Designing a Minibinder Against Bacterial ThiS

A phenylalanine sits in the C-terminal loop of the bacterial thiamine biosynthesis protein ThiS, just ahead of a tail of glycines. Beside it, short strands present small hydrophobic side chains flanked by glutamates. This surface is the site for an 86-residue helical minibinder. All structures and outcomes described here are computed, and none has been measured.

Target sequence: MAQVNGVQRQDVDGMSLTDVLLLDGFDARRVACELNEVIVSPDAYATAILKPDDALEVVRFVGGG

Starting binder sequence: SDEELSARDIIILMRLIILVRKLARKRKSGDKDDEEEEELKEEIEELKSPVKKRGFEKLKKHFEDAKDQLSADERKVHDDLIAELQ

The binder's first helix lies across the site. Its I10 and L13, with L5 from the preceding loop, gather around the phenylalanine, target F61. Binder M14 covers target A32, C33, E34, I39 and V59, while binder I17 meets target V59 and binder I18 meets target E34 and E57. Farther along the helix, R21 and R25 reach the region of target N5 and G6. From the third helix, binder Q69 hydrogen-bonds to the backbone of target R60. Each variant is built from, and compared with, the best design so far, called the incumbent.

R25Q is predicted to be strongly deleterious. In the incumbent, this first-helix arginine rests against G6 in a target loop; with glutamine, the complex cannot be modelled with confidence. Glutamine is shorter and uncharged, so reach or positive charge may matter here, although one modest contact hardly explains so large a loss.

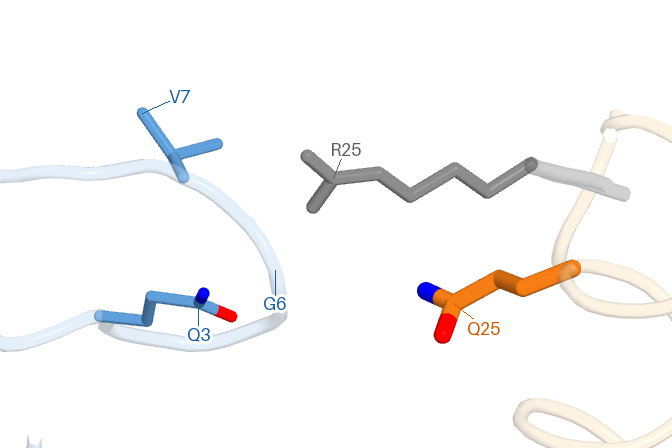
R25Q near target Q3, G6 and V7, with the old side chain in gray, the new one in orange and target residues in blue. Dashes in these pictures mark polar contacts in a single prediction; the text counts only contacts that most of the models share.

Together, L13F and I18V are expected to hurt. Both lie in the first helix. The new phenylalanine meets target F61 as the leucine did, and binder H62 now touches that ring too. The smaller valine keeps target E57 but loses E34. That lost contact could contribute, but the two changes cannot be judged separately.

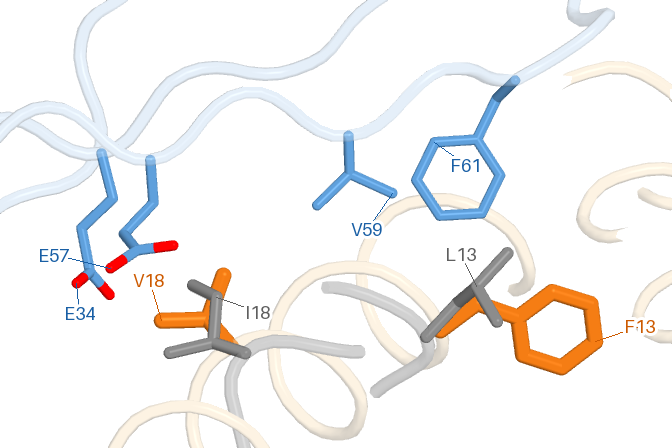
L13F and I18V with target E34, E57, V59 and F61.

For R25Y, the prediction is strongly deleterious. The arginine's contact with target G6 gives way to a complex with no reliable arrangement. Tyrosine is large and can hydrogen-bond, which suggests that bulk and a polar tip do not substitute for a flexible, charged chain.

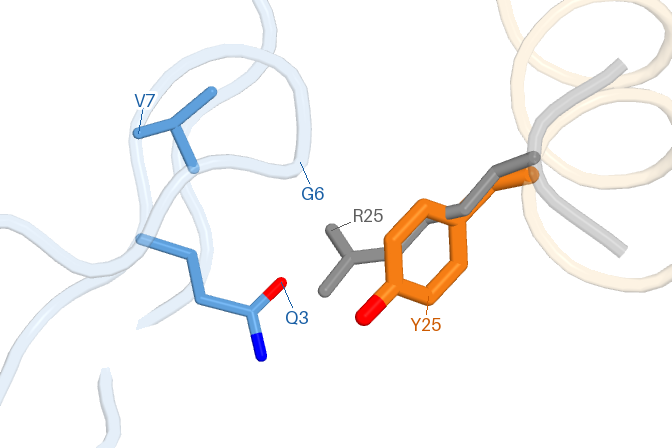
R25Y beside target Q3, G6 and V7.

The variant carrying I17W and R25H is expected to hurt badly. Binder I17 and R25 had touched target V59 and G6, respectively, and now the binder's placement is uncertain. Tryptophan might crowd the target's strand, but losing the arginine has already been enough for such an outcome, so little can be concluded about position 17.

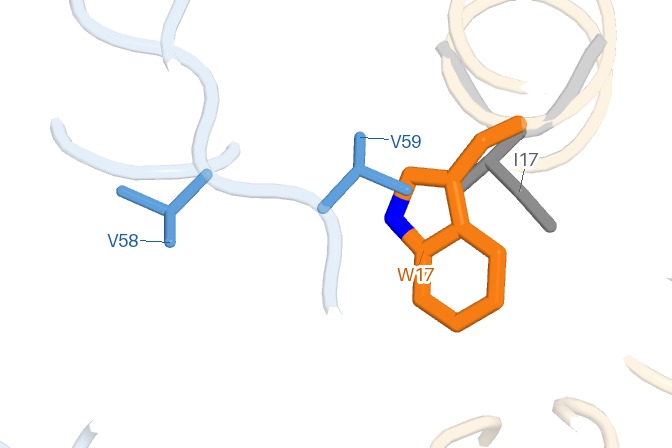
I17W near target V58 and V59, with the variant laid onto the earlier design's pose.

K26L is predicted to be neutral. Although it adjoins R25 in the first helix, this position makes no lasting contact with the target as either lysine or leucine. Elsewhere, binder Q69 gains a backbone hydrogen bond with target R60 and binder L70 meets target V62, without net benefit. The incumbent stays.

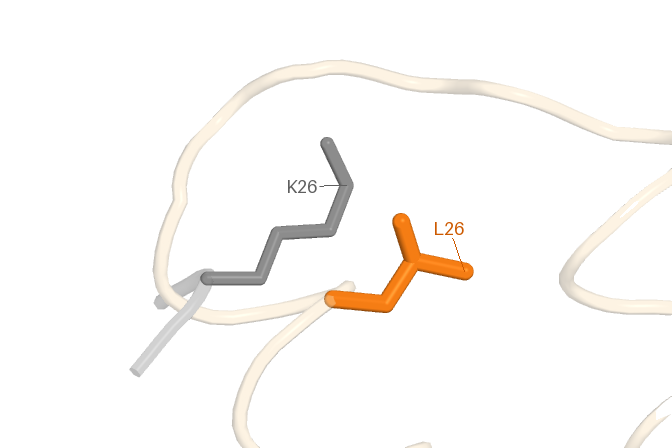
K26L, with no target residue near enough to draw.

D68M is expected to make no real difference. The aspartate, in the third helix, only grazes target R60, and methionine keeps no contact at all. A salt bridge appears between binder K22 and target E37. An acid near an arginine can look important, but this one seems dispensable.

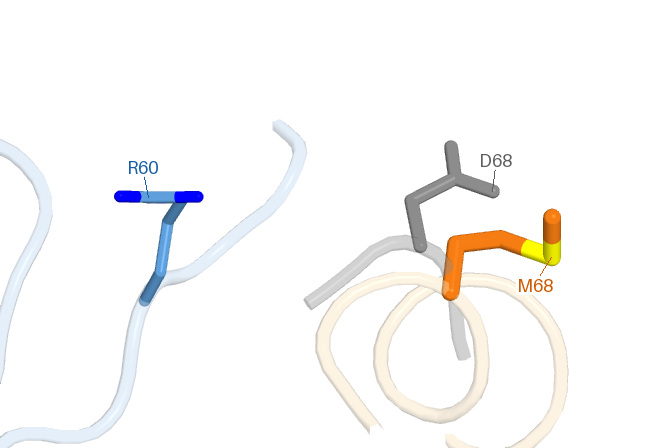
D68M beside target R60.

Combining I10F with I17L is predicted to be deleterious. Both first-helix positions keep their partners, target F61 for position 10 and target V59 for position 17. A ring in place of isoleucine, or the different branching of leucine, may fit less closely, but the contacts do not show which is responsible.

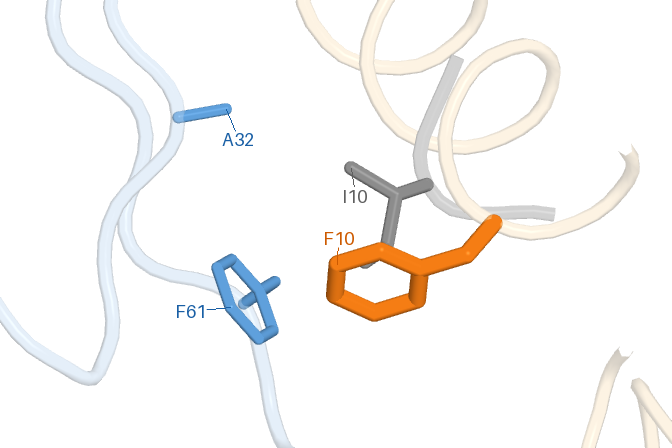
I10F with target A32 and F61.

R25L is expected to hurt severely. Once again, no dependable model of the complex emerges. Leucine offers hydrocarbon that could in principle lie against target G6, so the arginine probably supplies more than a surface to lean on.

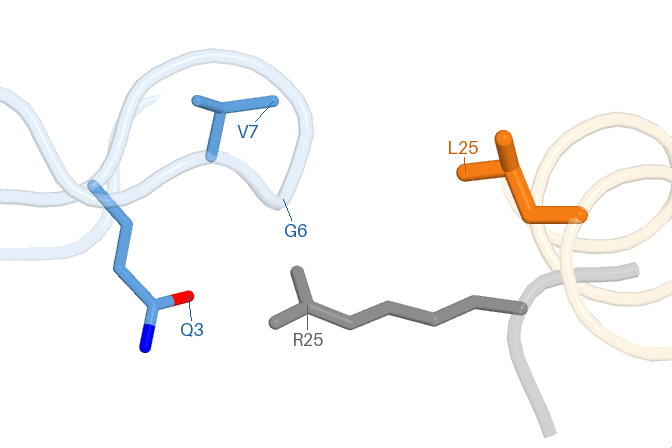
R25L near target Q3, G6 and V7.

The prediction for K22Y with D65M is deleterious. In the first helix, the lysine had brushed target E37, whereas tyrosine finds no steady partner. In the third, methionine turns the aspartate's marginal contact with target V62 into hydrophobic packing. Removing a positive charge near the target's glutamates may outweigh that gain, though neither change is tested alone.

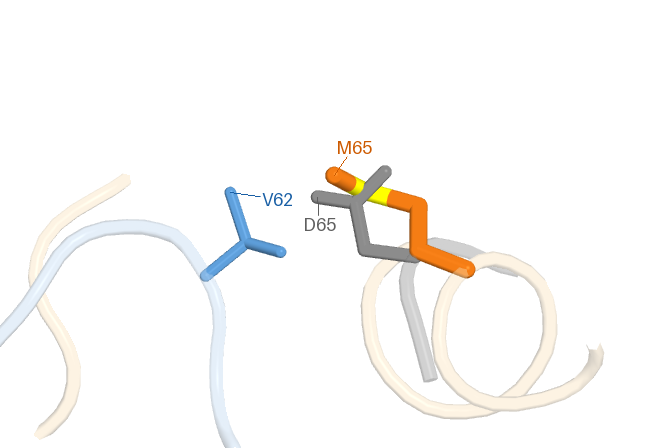
D65M beside target V62.

R25F together with D68Q is predicted to be strongly deleterious. The arginine's contact with target G6 and the aspartate's faint one with target R60 give way to an uncertain complex. Position 68 tolerated methionine, while every replacement of R25 has fared badly, so R25F is the likelier cause.

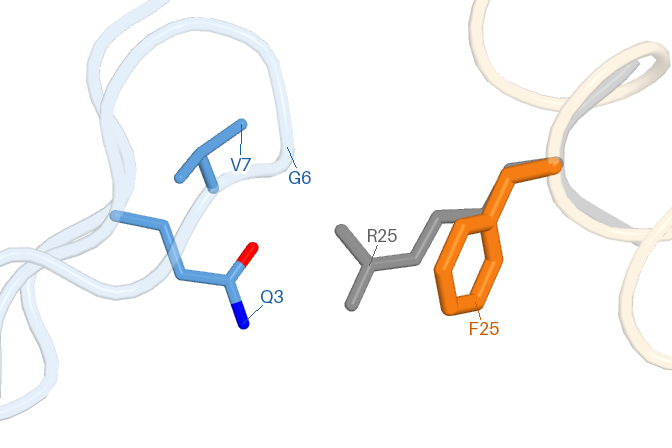
R25F near target Q3, G6 and V7, with the variant laid onto the earlier design's pose.

I18M paired with R21K is expected to hurt. Methionine keeps the isoleucine's contacts with target E34 and E57. Lysine preserves the arginine's salt bridge to target E57, but loses its contact and hydrogen bond with target N5 and its hydrogen bond to the backbone of target V58. Binder R25 also leaves target G6, while binder M14 gains target E57. A single amino group plausibly cannot serve all the partners that the branched tip of arginine did.

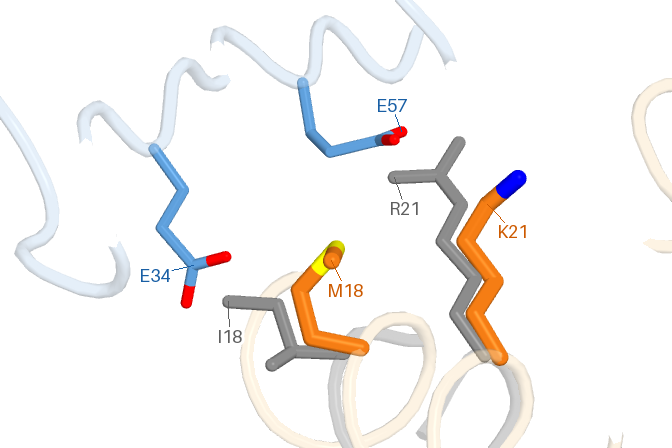
I18M and R21K with target E34 and E57, with the old binder laid onto the new pose.

L13V is predicted to be neutral. The shorter valine still lies against target F61, so this first-helix position appears to have some latitude in the size of its hydrophobic side chain. The starting design remains the incumbent.

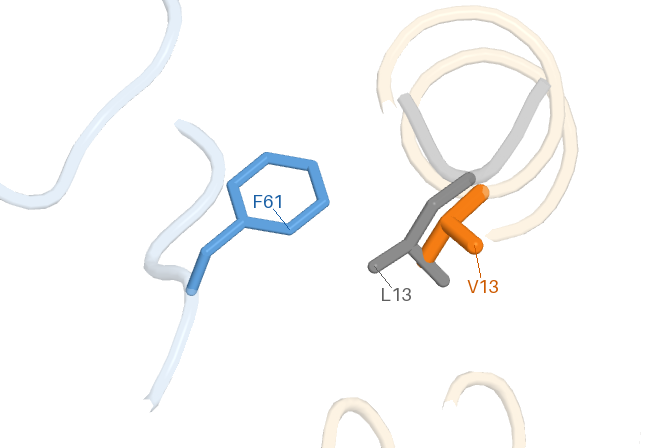
L13V beside target F61.

The combination of I18V and R21Q is predicted to be beneficial, and it becomes the incumbent. Valine here retains both target E34 and E57. Glutamine keeps the hydrogen bonds to target N5 and the V58 backbone, exchanges the salt bridge with target E57 for a hydrogen bond, and adds contact with target V59. The binder also shifts. Its R15 hydrogen-bonds to the backbone of target E37, its R25 reaches target N5, and its I17 takes up target F61 as I10 slips away. Two shorter side chains may let the helix settle more favorably, but neither earns the credit alone. Compared with lysine, glutamine suggests that hydrogen bonding matters more than charge at position 21.

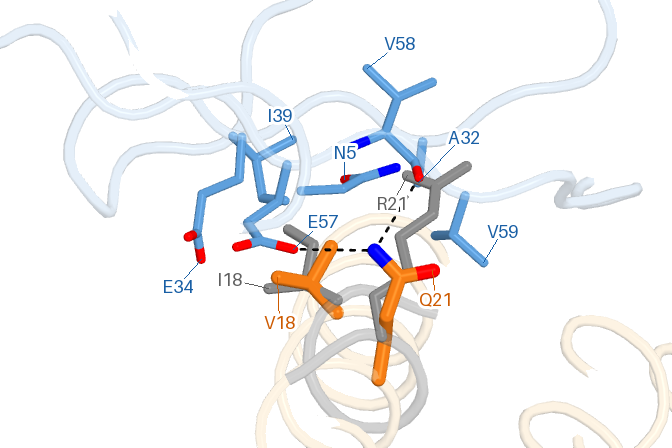
I18V and R21Q among target N5, A32, E34, I39, E57, V58 and V59, with the old binder laid onto the new pose.

F63R with E74Y is expected to hurt greatly. The phenylalanine, in the third helix, had lightly touched target F61 and V62, and arginine holds neither. In the fourth helix, tyrosine still lies against target R60 but cannot form the glutamate's salt bridge. Binder L70 loses target R60 as well, and binder R15 loses its bonds to target E34 and E37. Removing an acid beside the target's arginine and putting a charge near its hydrophobic loop are both plausible causes.

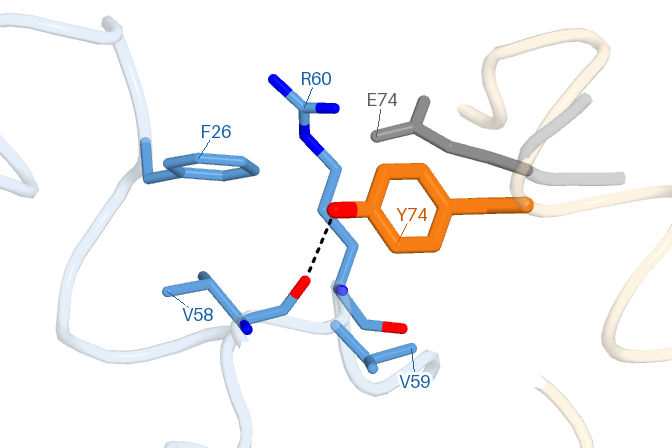
E74Y with target F26, V58, V59 and R60.

I11E is expected to help, and it is carried forward in the new incumbent. Neither residue at this first-helix position makes a stable contact with the target, and binder R15 actually loses its salt bridge to target E34 and its hydrogen bond to the E37 backbone. The contacts therefore do not explain the gain. Glutamate may simply suit an exposed helical position better, perhaps pairing with R15 one turn away.

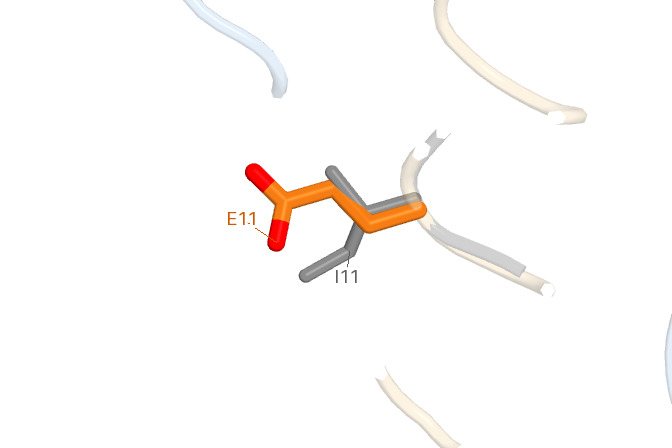
I11E, with no target residue within drawing distance.

Introducing I10M and E39R is predicted to be deleterious. The isoleucine had only skimmed target F61, G63 and G64, and methionine makes firmer contact with F61. Position 39, in the binder's second helix, engages the target neither before nor after. The added contact is evidently not enough, and the source of the loss is unclear from this pair.

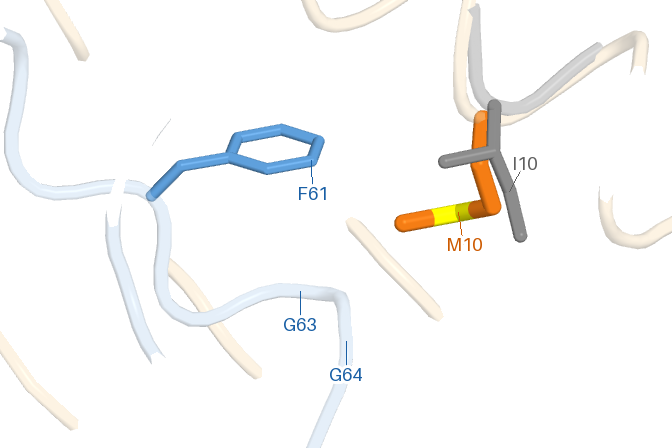
I10M with target F61, G63 and G64.

E39R alongside A66Q is expected to hurt. Position 39 again stays clear of the target. In the third helix, glutamine just reaches target V62, which alanine did not, while binder H62 loses target V62 and binder L70 loses target R60. The longer side chain may disturb this edge of the interface, but the shared E39R is also a suspect.

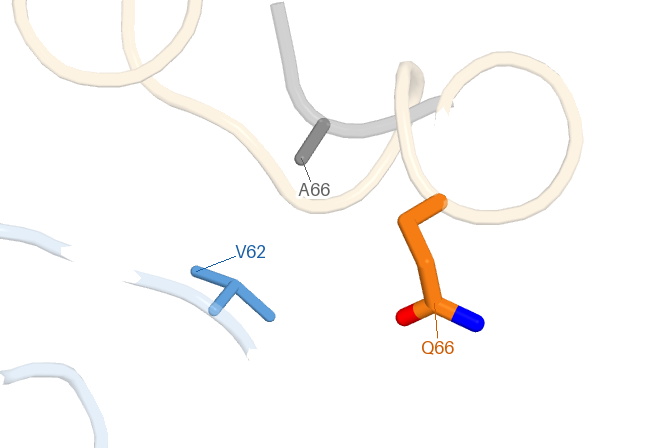
A66Q near target V62, with the old binder laid onto the new pose.

Q69E is predicted to be strongly deleterious. In the incumbent, this third-helix glutamine no longer has a regular partner on the target. The glutamate gains a backbone hydrogen bond with target R30, but binder F63 loses target F61 and binder L70 loses target R60. The new charge may draw this part of the binder out of place, trading useful packing for a polar contact.

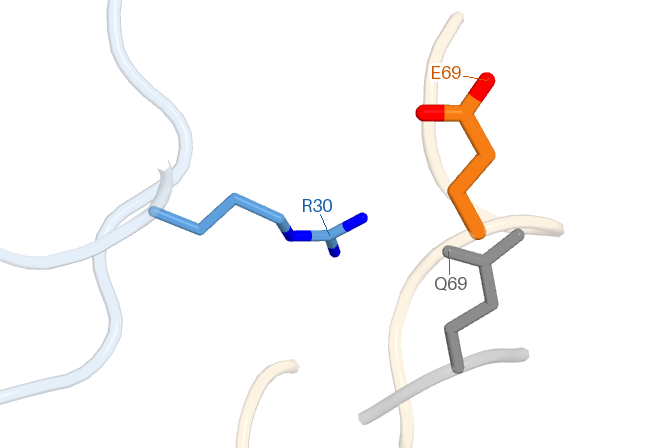
Q69E beside target R30, with the old binder laid onto the new pose.

On its own, E39R is expected to hurt. Neither side chain contacts the target consistently, so the interface offers no explanation. Reversing the charge might upset the binder's own electrostatics, as its second helix is rich in glutamate. This change could account for both paired variants that contained it, leaving I10M and A66Q unresolved.

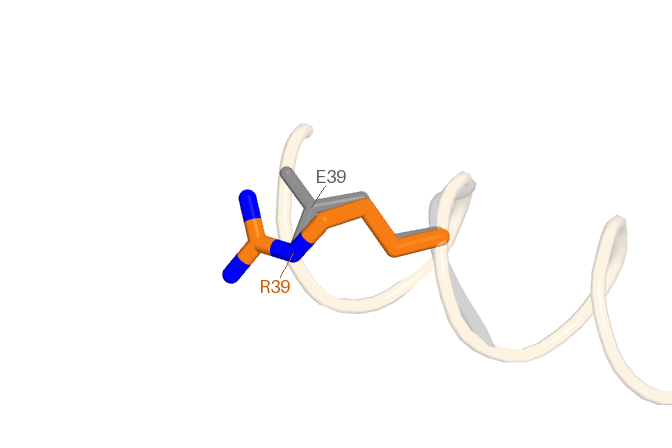
E39R, with no target residue close enough to show.

The best design carries I11E, I18V and R21Q. It is predicted to be far better than the starting design, and its interface is modelled with confidence.

Final binder sequence: SDEELSARDIEILMRLIVLVQKLARKRKSGDKDDEEEEELKEEIEELKSPVKKRGFEKLKKHFEDAKDQLSADERKVHDDLIAELQ

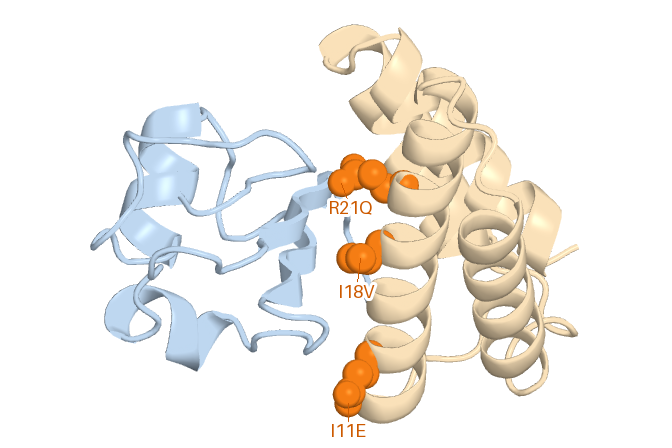
The final complex, with the target in pale blue, the binder in pale orange and side chains that differ from the start as orange spheres.

The predictions favor a helix that lays moderately sized hydrophobic side chains across the target's strands and around its F61. Binder L13, M14, I17 and F63 surround that ring, with M14 also covering target A32 and I39, and I17 covering target V59. Binder V18 fits beside target E34 and E57. Variants that put aromatic rings into this face of the first helix fare worse, although each includes another change.

At the polar end of the site, the predictions favor a versatile hydrogen-bonding side chain at binder position 21, where glutamine, introduced with V18, links target N5, E57 and the V58 backbone. Arginine at binder position 25 is the clearest requirement. In the final model it lies against target N5 and G6, hydrogen-bonds to the N5 backbone and forms a salt bridge with target E57, while binder K22 pairs with target E34. On the other flank, target R60 is held by packing from binder L70, a salt bridge from binder E74 and a hydrogen bond from binder H78 to its backbone.

Away from the contacts, the predictions favor glutamate at binder positions 11 and 39. They argue against replacing R25, placing an acid at binder position 69, or giving up F63 and E74 together.